Researcher: An arginine projects from a helix of our target, a bacterial core-binding (CB) domain-containing protein, and meets both helices of a 65-residue minibinder.

Target: MLLSDAAKSYEADKKIEGFSAQTLNAYRIQAKLLIDYFGNININKITTLQLKNYLAESSNSLKLSSLSHRIRFLRSLFGWLHEEDIIELNPASKTKKPRVGNGFRNSLLKEKSNI

Starting binder: SEEKIKQVEKLLKEMEQALRLNFQIMLDEYKQRSEEKREELMEEYLEDAEDIVRDYLEEIEEVLQ

Modelled complex:
């Protein structure tokens, strides 16, 4: 199953479950960002490490709250794909919001406090 | 200044919109989760709400320097 097809199936399922238009639109935006990053590859090729790299590259330019929203979407999407037996392993199960102790954020905070 | 006040008002409005979206997402996800997983969802929602507030307050502080 290609990533674009997985995103469409996910949205259709959540629409049937009664997700608001606001949530569906927010998740559609996140799906487009994911497809822009990986290309329209087969979903079974996406690994936990690749998702962590996607999030790490995003963390350099995003607020923590925007990154948290992205992580929530990944966990919702891949959790659903796994629950539906579309993928054998959930690559997003170990993705977590970076704590204040994120390496890049920690380095930035230390520099500001030393000034 | 009047320009700084307008910037702060814009940031406050954006924060409100972000909090409302975060809450709506939580409501949608809550409906389909088992009772056990609902507690984890609520903890994540509260952490995300705190991050939203922190991020926008930091921007407001930078405007007001």
């Amino acid at each position: 199953m290609l990533l674009s097809d997985a995103a469409k199936s996910y949205e259709a399922d959540k629409k049937i479950e009664g997700f608001s238009a606001q949530t569906l639109n927010a998740y559609r935006i996140q799906a487009k960002l994911l497809i822009d990053y990986f290309g329209n590859i087969n979903i079974n090729k996406i690994t936990t490490l690749q998702l962590k790299n996607y999030l790490a590259e995003s963390s350099n330019s995003l607020k923590l709250s925007s990154l948290s929203h992205r992580i929530r979407f990944l966990r919702s999407l891949f959790g659903w794909l796994h629950e539906e037996d579309i993928i054998e392993l959930n690559p997003a199960s170990k993705t977590k919001k970076p704590r204040v102790g994120n390496g890049f954020r920690n380095s930035l905070l230390k520099e500001k406090s030393n000034i | 200044s009047e320009e700084k006040i307008k910037q702060v008002e814009k940031l406050l409005k954006e924060m409100e919109q972000a909090l409302r979206l975060n809450f709506q997402i939580m409501l949608d996800e809550y409906k389909q989760r088992s009772e056990e997983k609902r507690e984890e969802l609520m903890e994540e929602y509260l952490e995300d709400a705190e991050d939203i507030v922190r991020d926008y307050l930091e921007e407001i502080e930078e405007v007001l320097q």

Modeller: All structures and effects here come from a structure prediction model rather than measurement, so real binding may differ.

Researcher: The first step makes I25N, D28S, E47D and E62S in the binder. What happens?

Modeller: Ile25 rests on the target's Thr23 and Tyr27, Asp28 hydrogen-bonds to its Ser20 and Thr23, Glu47 pairs with its Lys97, and Glu62 is free. Predicted binding is far weaker. No reliable pose emerges, perhaps because hydrophobic packing and hydrogen bonds are disrupted together.

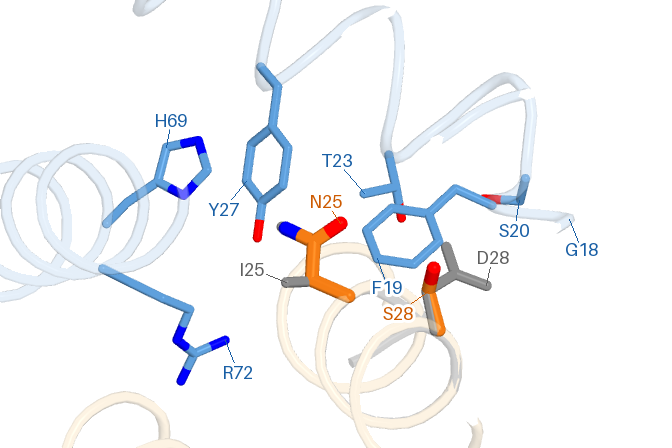
D28S and I25N overlaid on the earlier pose near target Ser20, Thr23 and Tyr27, with old side chains gray, new ones orange and target residues blue. The close-ups each come from a single predicted structure, whose polar contacts are dashed; the text follows the consensus of the predictions, so the two can differ.

Researcher: And L21F, D48F, I52S and E59L?

Modeller: Leu21 lies against target Gln22 and Ala26, and Ile52 against Ser65; Asp48 forms salt bridges with target Arg72 and Lys97, and Glu59 with Lys63. This variant greatly underperforms in silico. It cannot be placed confidently, and no single substitution can be blamed.

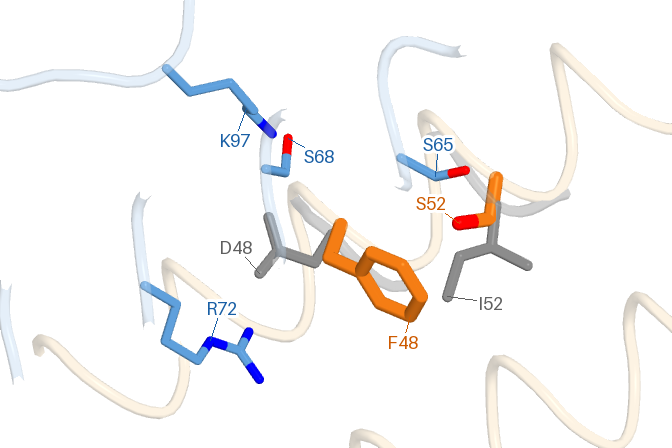
D48F and I52S overlaid on the earlier pose near target Ser65 and Arg72.

Researcher: What about L21P alone, at that contact with target Gln22 and Ala26?

Modeller: It is a much poorer predicted binder, again without a dependable pose. Proline lacks a backbone hydrogen-bond donor and probably distorts the first helix.

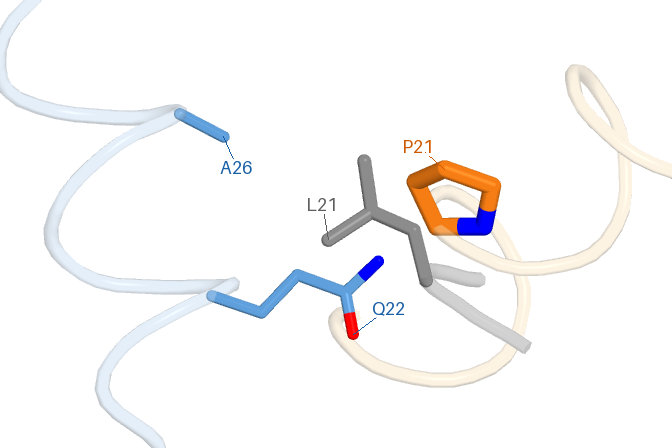
L21P beside target Gln22 and Ala26.

Researcher: I25L changes the residue on target Thr23 and Tyr27. How does it fare?

Modeller: It is expected to reduce affinity. Leucine keeps both contacts and adds target His69, but binder Glu44 loses its salt bridge to target Arg75. Isoleucine's branching may fit this surface better.

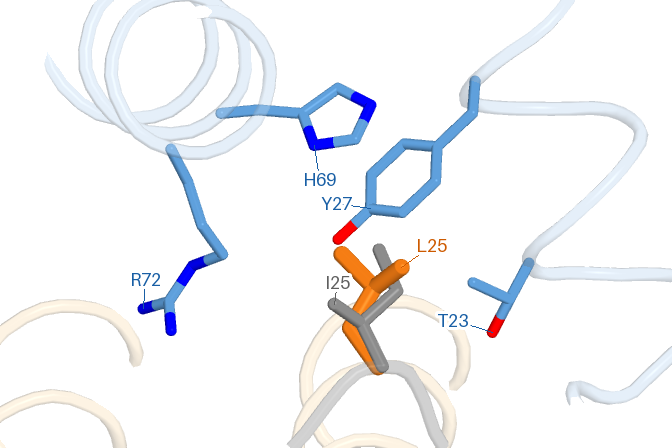
I25L among target Thr23, Tyr27 and His69.

Researcher: What does E59K do, where glutamate pairs with target Lys63?

Modeller: Predicted binding is about the same, so the start remains the running best. Lys59 finds no stable partner, suggesting that the bridge contributes little.

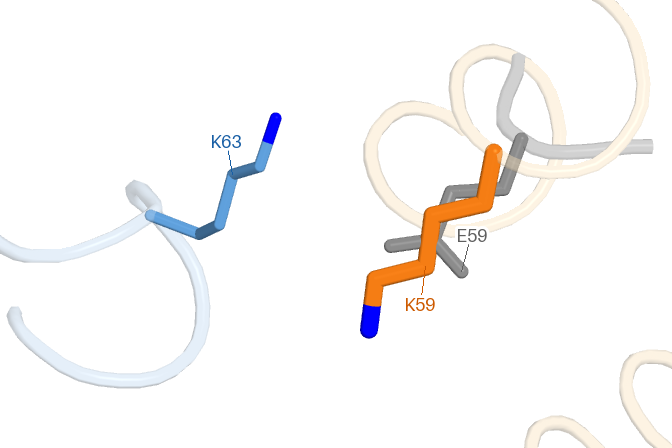
E59K near target Lys63.

Researcher: And D48Y, replacing the aspartate paired with target Arg72 and Lys97?

Modeller: It outperforms the start in silico and becomes the running best. Tyr48 trades those bridges for packing against target Ser68 and Arg72. Binder Ile25 also reaches Arg72, and binder Lys37 pairs with target Glu83. A broad ring with a polar tip plausibly suits this polar surface.

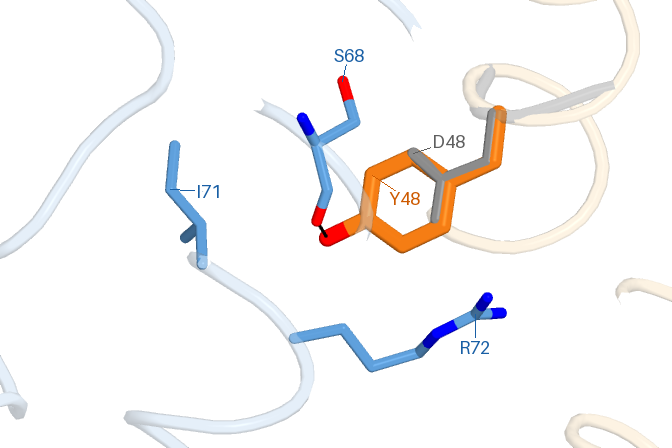
D48Y near target Ser68 and Arg72, with the old binder overlaid on the new pose.

Researcher: What comes of Q32S, Y48D, R54N and E58M?

Modeller: Besides Tyr48's packing, Gln32 touches target Phe19, Arg54 sits near target Arg105, and Glu58 grazes target Leu108. The variant performs comparably in silico and is not kept. Asp48 regains both bridges, Ser32 retains Phe19, Asn54 meets target Phe104, and Met58 is free. Relieving repulsion between the arginines may offset losing the ring.

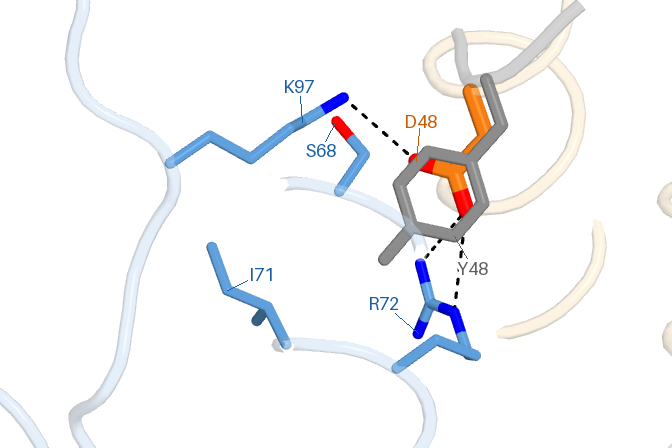
Y48D near target Ser68, Arg72 and Lys97.

Researcher: Y45T replaces a tyrosine without a lasting target contact. Does it matter?

Modeller: Expected affinity hardly changes, and the running best stands. Thr45 only brushes target Arg72, so this ring seems dispensable.

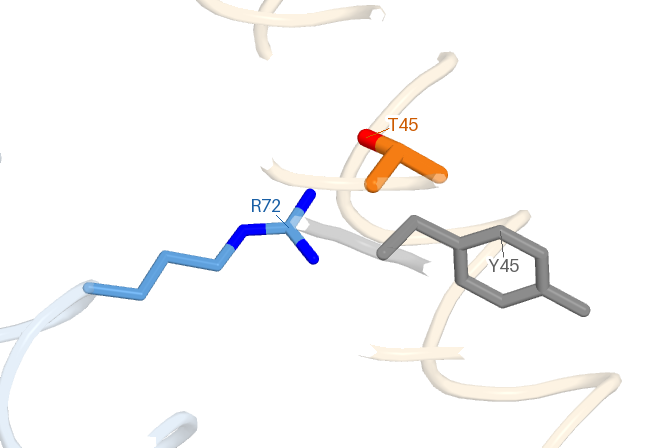
Y45T beside target Arg72.

Researcher: How about Y48L with E61A?

Modeller: Tyr48 lies on target Ser68 and Arg72, while Glu61 is off the interface. The pair underperforms in silico. Leu48 keeps those contacts and adds target Ser65 and His69, so touching more residues need not help. Tyrosine's ring or hydroxyl may matter, though Ala61, still without contacts, could contribute.

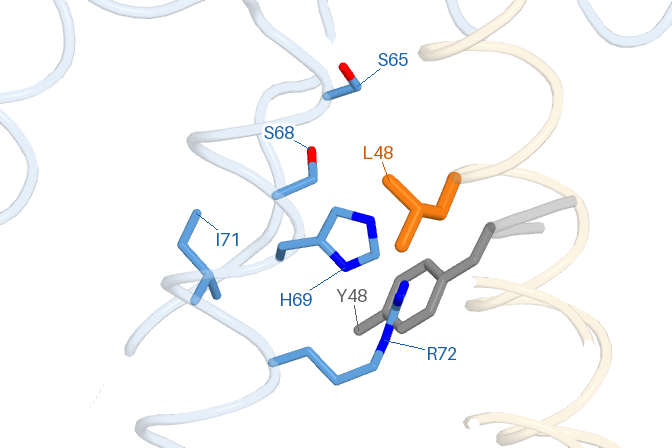
Y48L among target Ser65, Ser68, His69 and Arg72.

Researcher: The next step is L41V and E62K, where neither original residue steadily touches the target.

Modeller: Predicted binding is stronger, and both are carried forward. Neither new residue engages the target, so the contacts do not explain the gain.

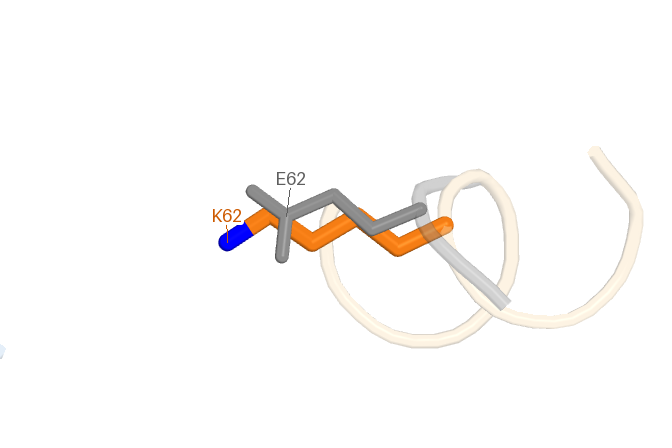
E62K, with no target residue close enough to draw.

Researcher: What follows from Q32R, Y48D, D55E and K62E?

Modeller: Gln32 now touches target Glu17 and Phe19, and Tyr48 covers target Ser65, Ser68, His69 and Arg72. Asp55 hydrogen-bonds to the target backbone at Leu64 and Ser65; Lys62 is free. The result is a poorer predicted binder, with a shifted pose. Arg32 pairs with Glu17 but approaches target Lys14, Asp48 keeps only Arg72, as a salt bridge, and Glu55 retains the backbone bonds. Repulsion and lost packing are plausible causes.

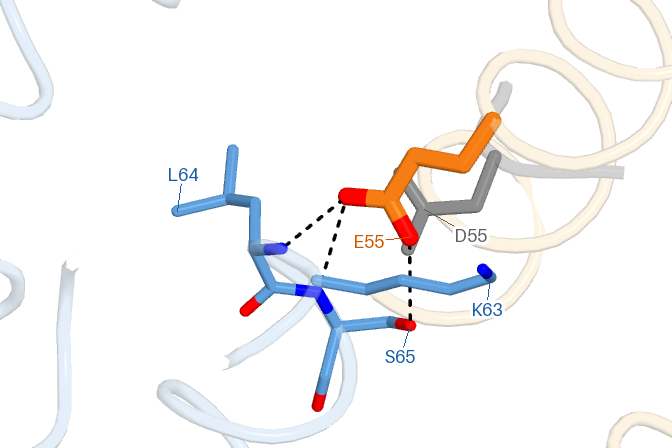
D55E beside target Lys63, Leu64 and Ser65.

Researcher: And L21S with Y45T?

Modeller: Leu21 sits on target Gln22 and Ala26, and Tyr45 skims target Arg72. Together the substitutions are expected to reduce affinity sharply. Ser21 loses both contacts, while Thr45 still skims Arg72. Since Y45T was neutral earlier, the missing leucine is the likelier cause.

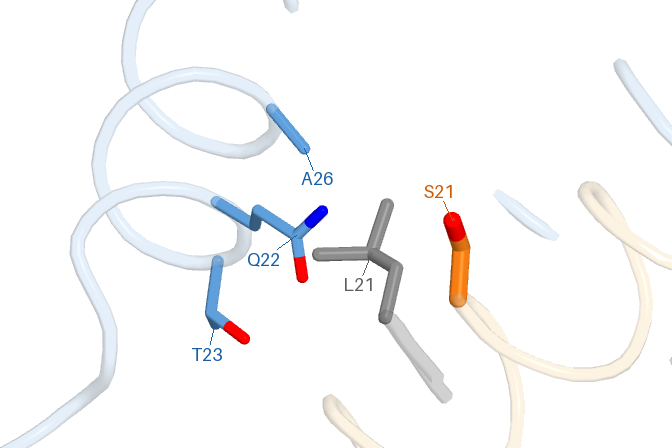
L21S near target Gln22, Thr23 and Ala26.

Researcher: What about R33Y and Y48D?

Modeller: Arg33 grazes target Ser76, and Tyr48 covers the patch around target Ser68. Predicted binding is weaker. Tyr33 has no steady partner, Asp48 bridges to target Arg72 and Lys97, and binder Asn22 and Ile25 lose Arg72. Charge pairing apparently fails to replace the ring here, although R33Y may share responsibility.

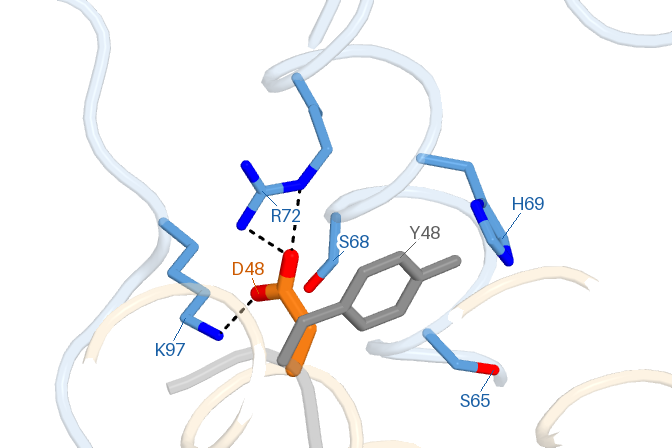
Y48D among target Ser68, His69, Arg72 and Lys97.

Researcher: How do A18L, Q32S, Y45T and L46E fare?

Modeller: Gln32 leans on target Glu17 and Phe19, Tyr45 brushes target Arg72, and Ala18 and Leu46 lack stable target contacts. This is a better predicted binder, and all four join the running best. Ser32 keeps Phe19 and hydrogen-bonds to target Lys14 and Glu17. Thr45 hydrogen-bonds to Arg72, which binder Tyr48 releases, while Leu18 and Glu46 stay off the interface. The small hydroxyl side chains may help, but neither substitution is isolated here.

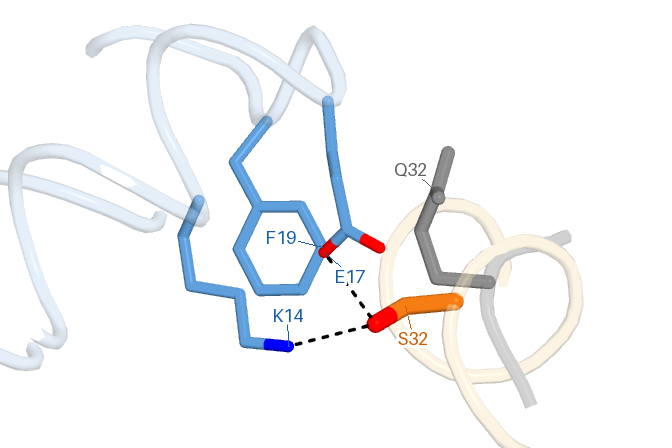
Q32S beside target Lys14, Glu17 and Phe19.

Researcher: And Q24T, T45E, Y48L and E59R?

Modeller: Gln24 touches target Ser20, Thr45 bonds to target Arg72, Tyr48 covers target Ser65, Ser68 and His69, and Glu59 pairs with target Lys63. The set underperforms in silico. Thr24 makes only glancing contacts, Glu45 bridges to Arg72, Leu48 covers the same patch, and Arg59 faces Lys63's like charge. Because E59K was tolerated, losing tyrosine seems a likelier cause than repulsion.

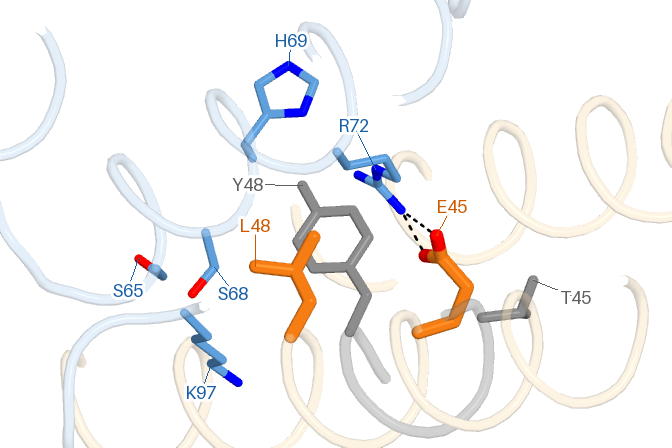
Y48L and T45E near target Ser68, His69 and Arg72.

Researcher: What happens with N22Q and K31N?

Modeller: Asn22 hydrogen-bonds to target Arg72, while Lys31 is free. The pair is expected to reduce affinity. Gln22 scarcely reaches Arg72, Asn31 stays free, and binder Ser32 loses both hydrogen bonds. The longer amide may be poorly aligned.

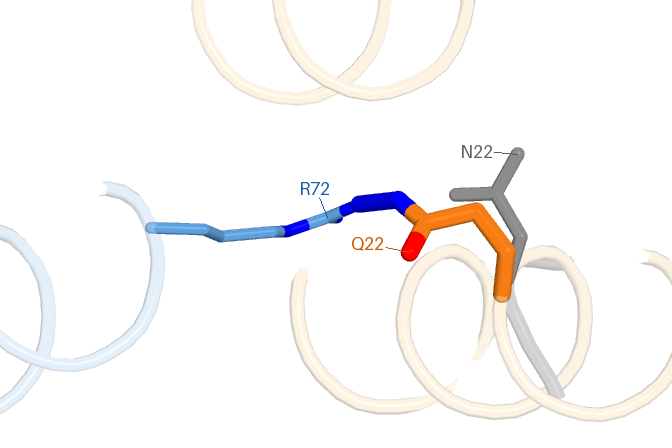
N22Q beside target Arg72.

Researcher: And R54N, where arginine now grazes target Leu64?

Modeller: Predicted binding is essentially unchanged, so Arg54 stays. Asn54 merely brushes target Arg105, suggesting a peripheral position.

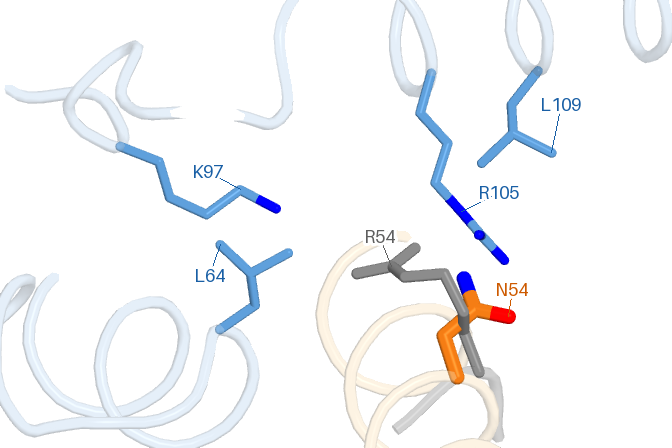
R54N near target Leu64 and Arg105.

Researcher: What does L21S do alone, at target Gln22 and Ala26?

Modeller: It gives a poorer predicted binder. Ser21 holds neither contact, and binder Thr45 loses its bond to target Arg72. Serine is probably too small and polar to replace leucine's packing.

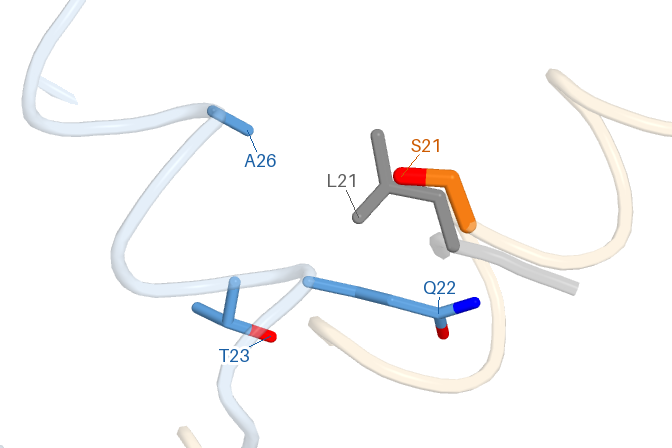
L21S beside target Gln22, Thr23 and Ala26.

Researcher: Which design is best overall?

Modeller: The one carrying A18L, Q32S, L41V, Y45T, L46E, D48Y and E62K, which far outperforms the start in silico: SEEKIKQVEKLLKEMEQLLRLNFQIMLDEYKSRSEEKREEVMEETEEYAEDIVRDYLEEIEKVLQ

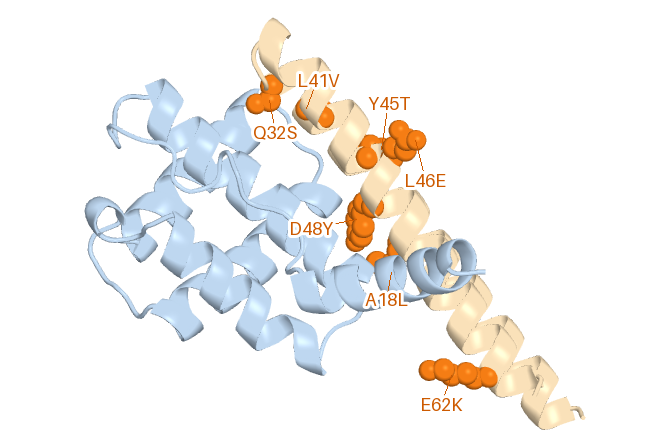
The final complex, with the target pale blue, the binder pale orange and side chains that differ from the start as orange spheres.

Researcher: So what does this target want?

Modeller: On the binder's first helix, the predictions favor hydrophobic Leu21 against target Gln22 and Ala26, branched Ile25 against target Thr23, Tyr27 and Arg72, and the short amide of Asn22 bonding to that arginine. Acidic Asp28 and Glu29 hydrogen-bond to target hydroxyls, while small, polar Ser32 bonds to target Lys14 and Glu17.

On the second helix, they favor aromatic Tyr48 over target Ser65, Ser68 and His69, with Thr45 bonding to target Arg72. Acids complement the target's positive charges: Glu40 and Glu44 meet its Arg75, and Glu47 and Asp51 its Lys97, while Asp55 holds its backbone. Their individual worth is untested.

The predictions argue against proline or serine at binder position 21 and leucine at 25. Aspartate at 48 is usually disfavored too, as are leucine at 48 and glutamine at 22, though those last two appear only alongside other substitutions.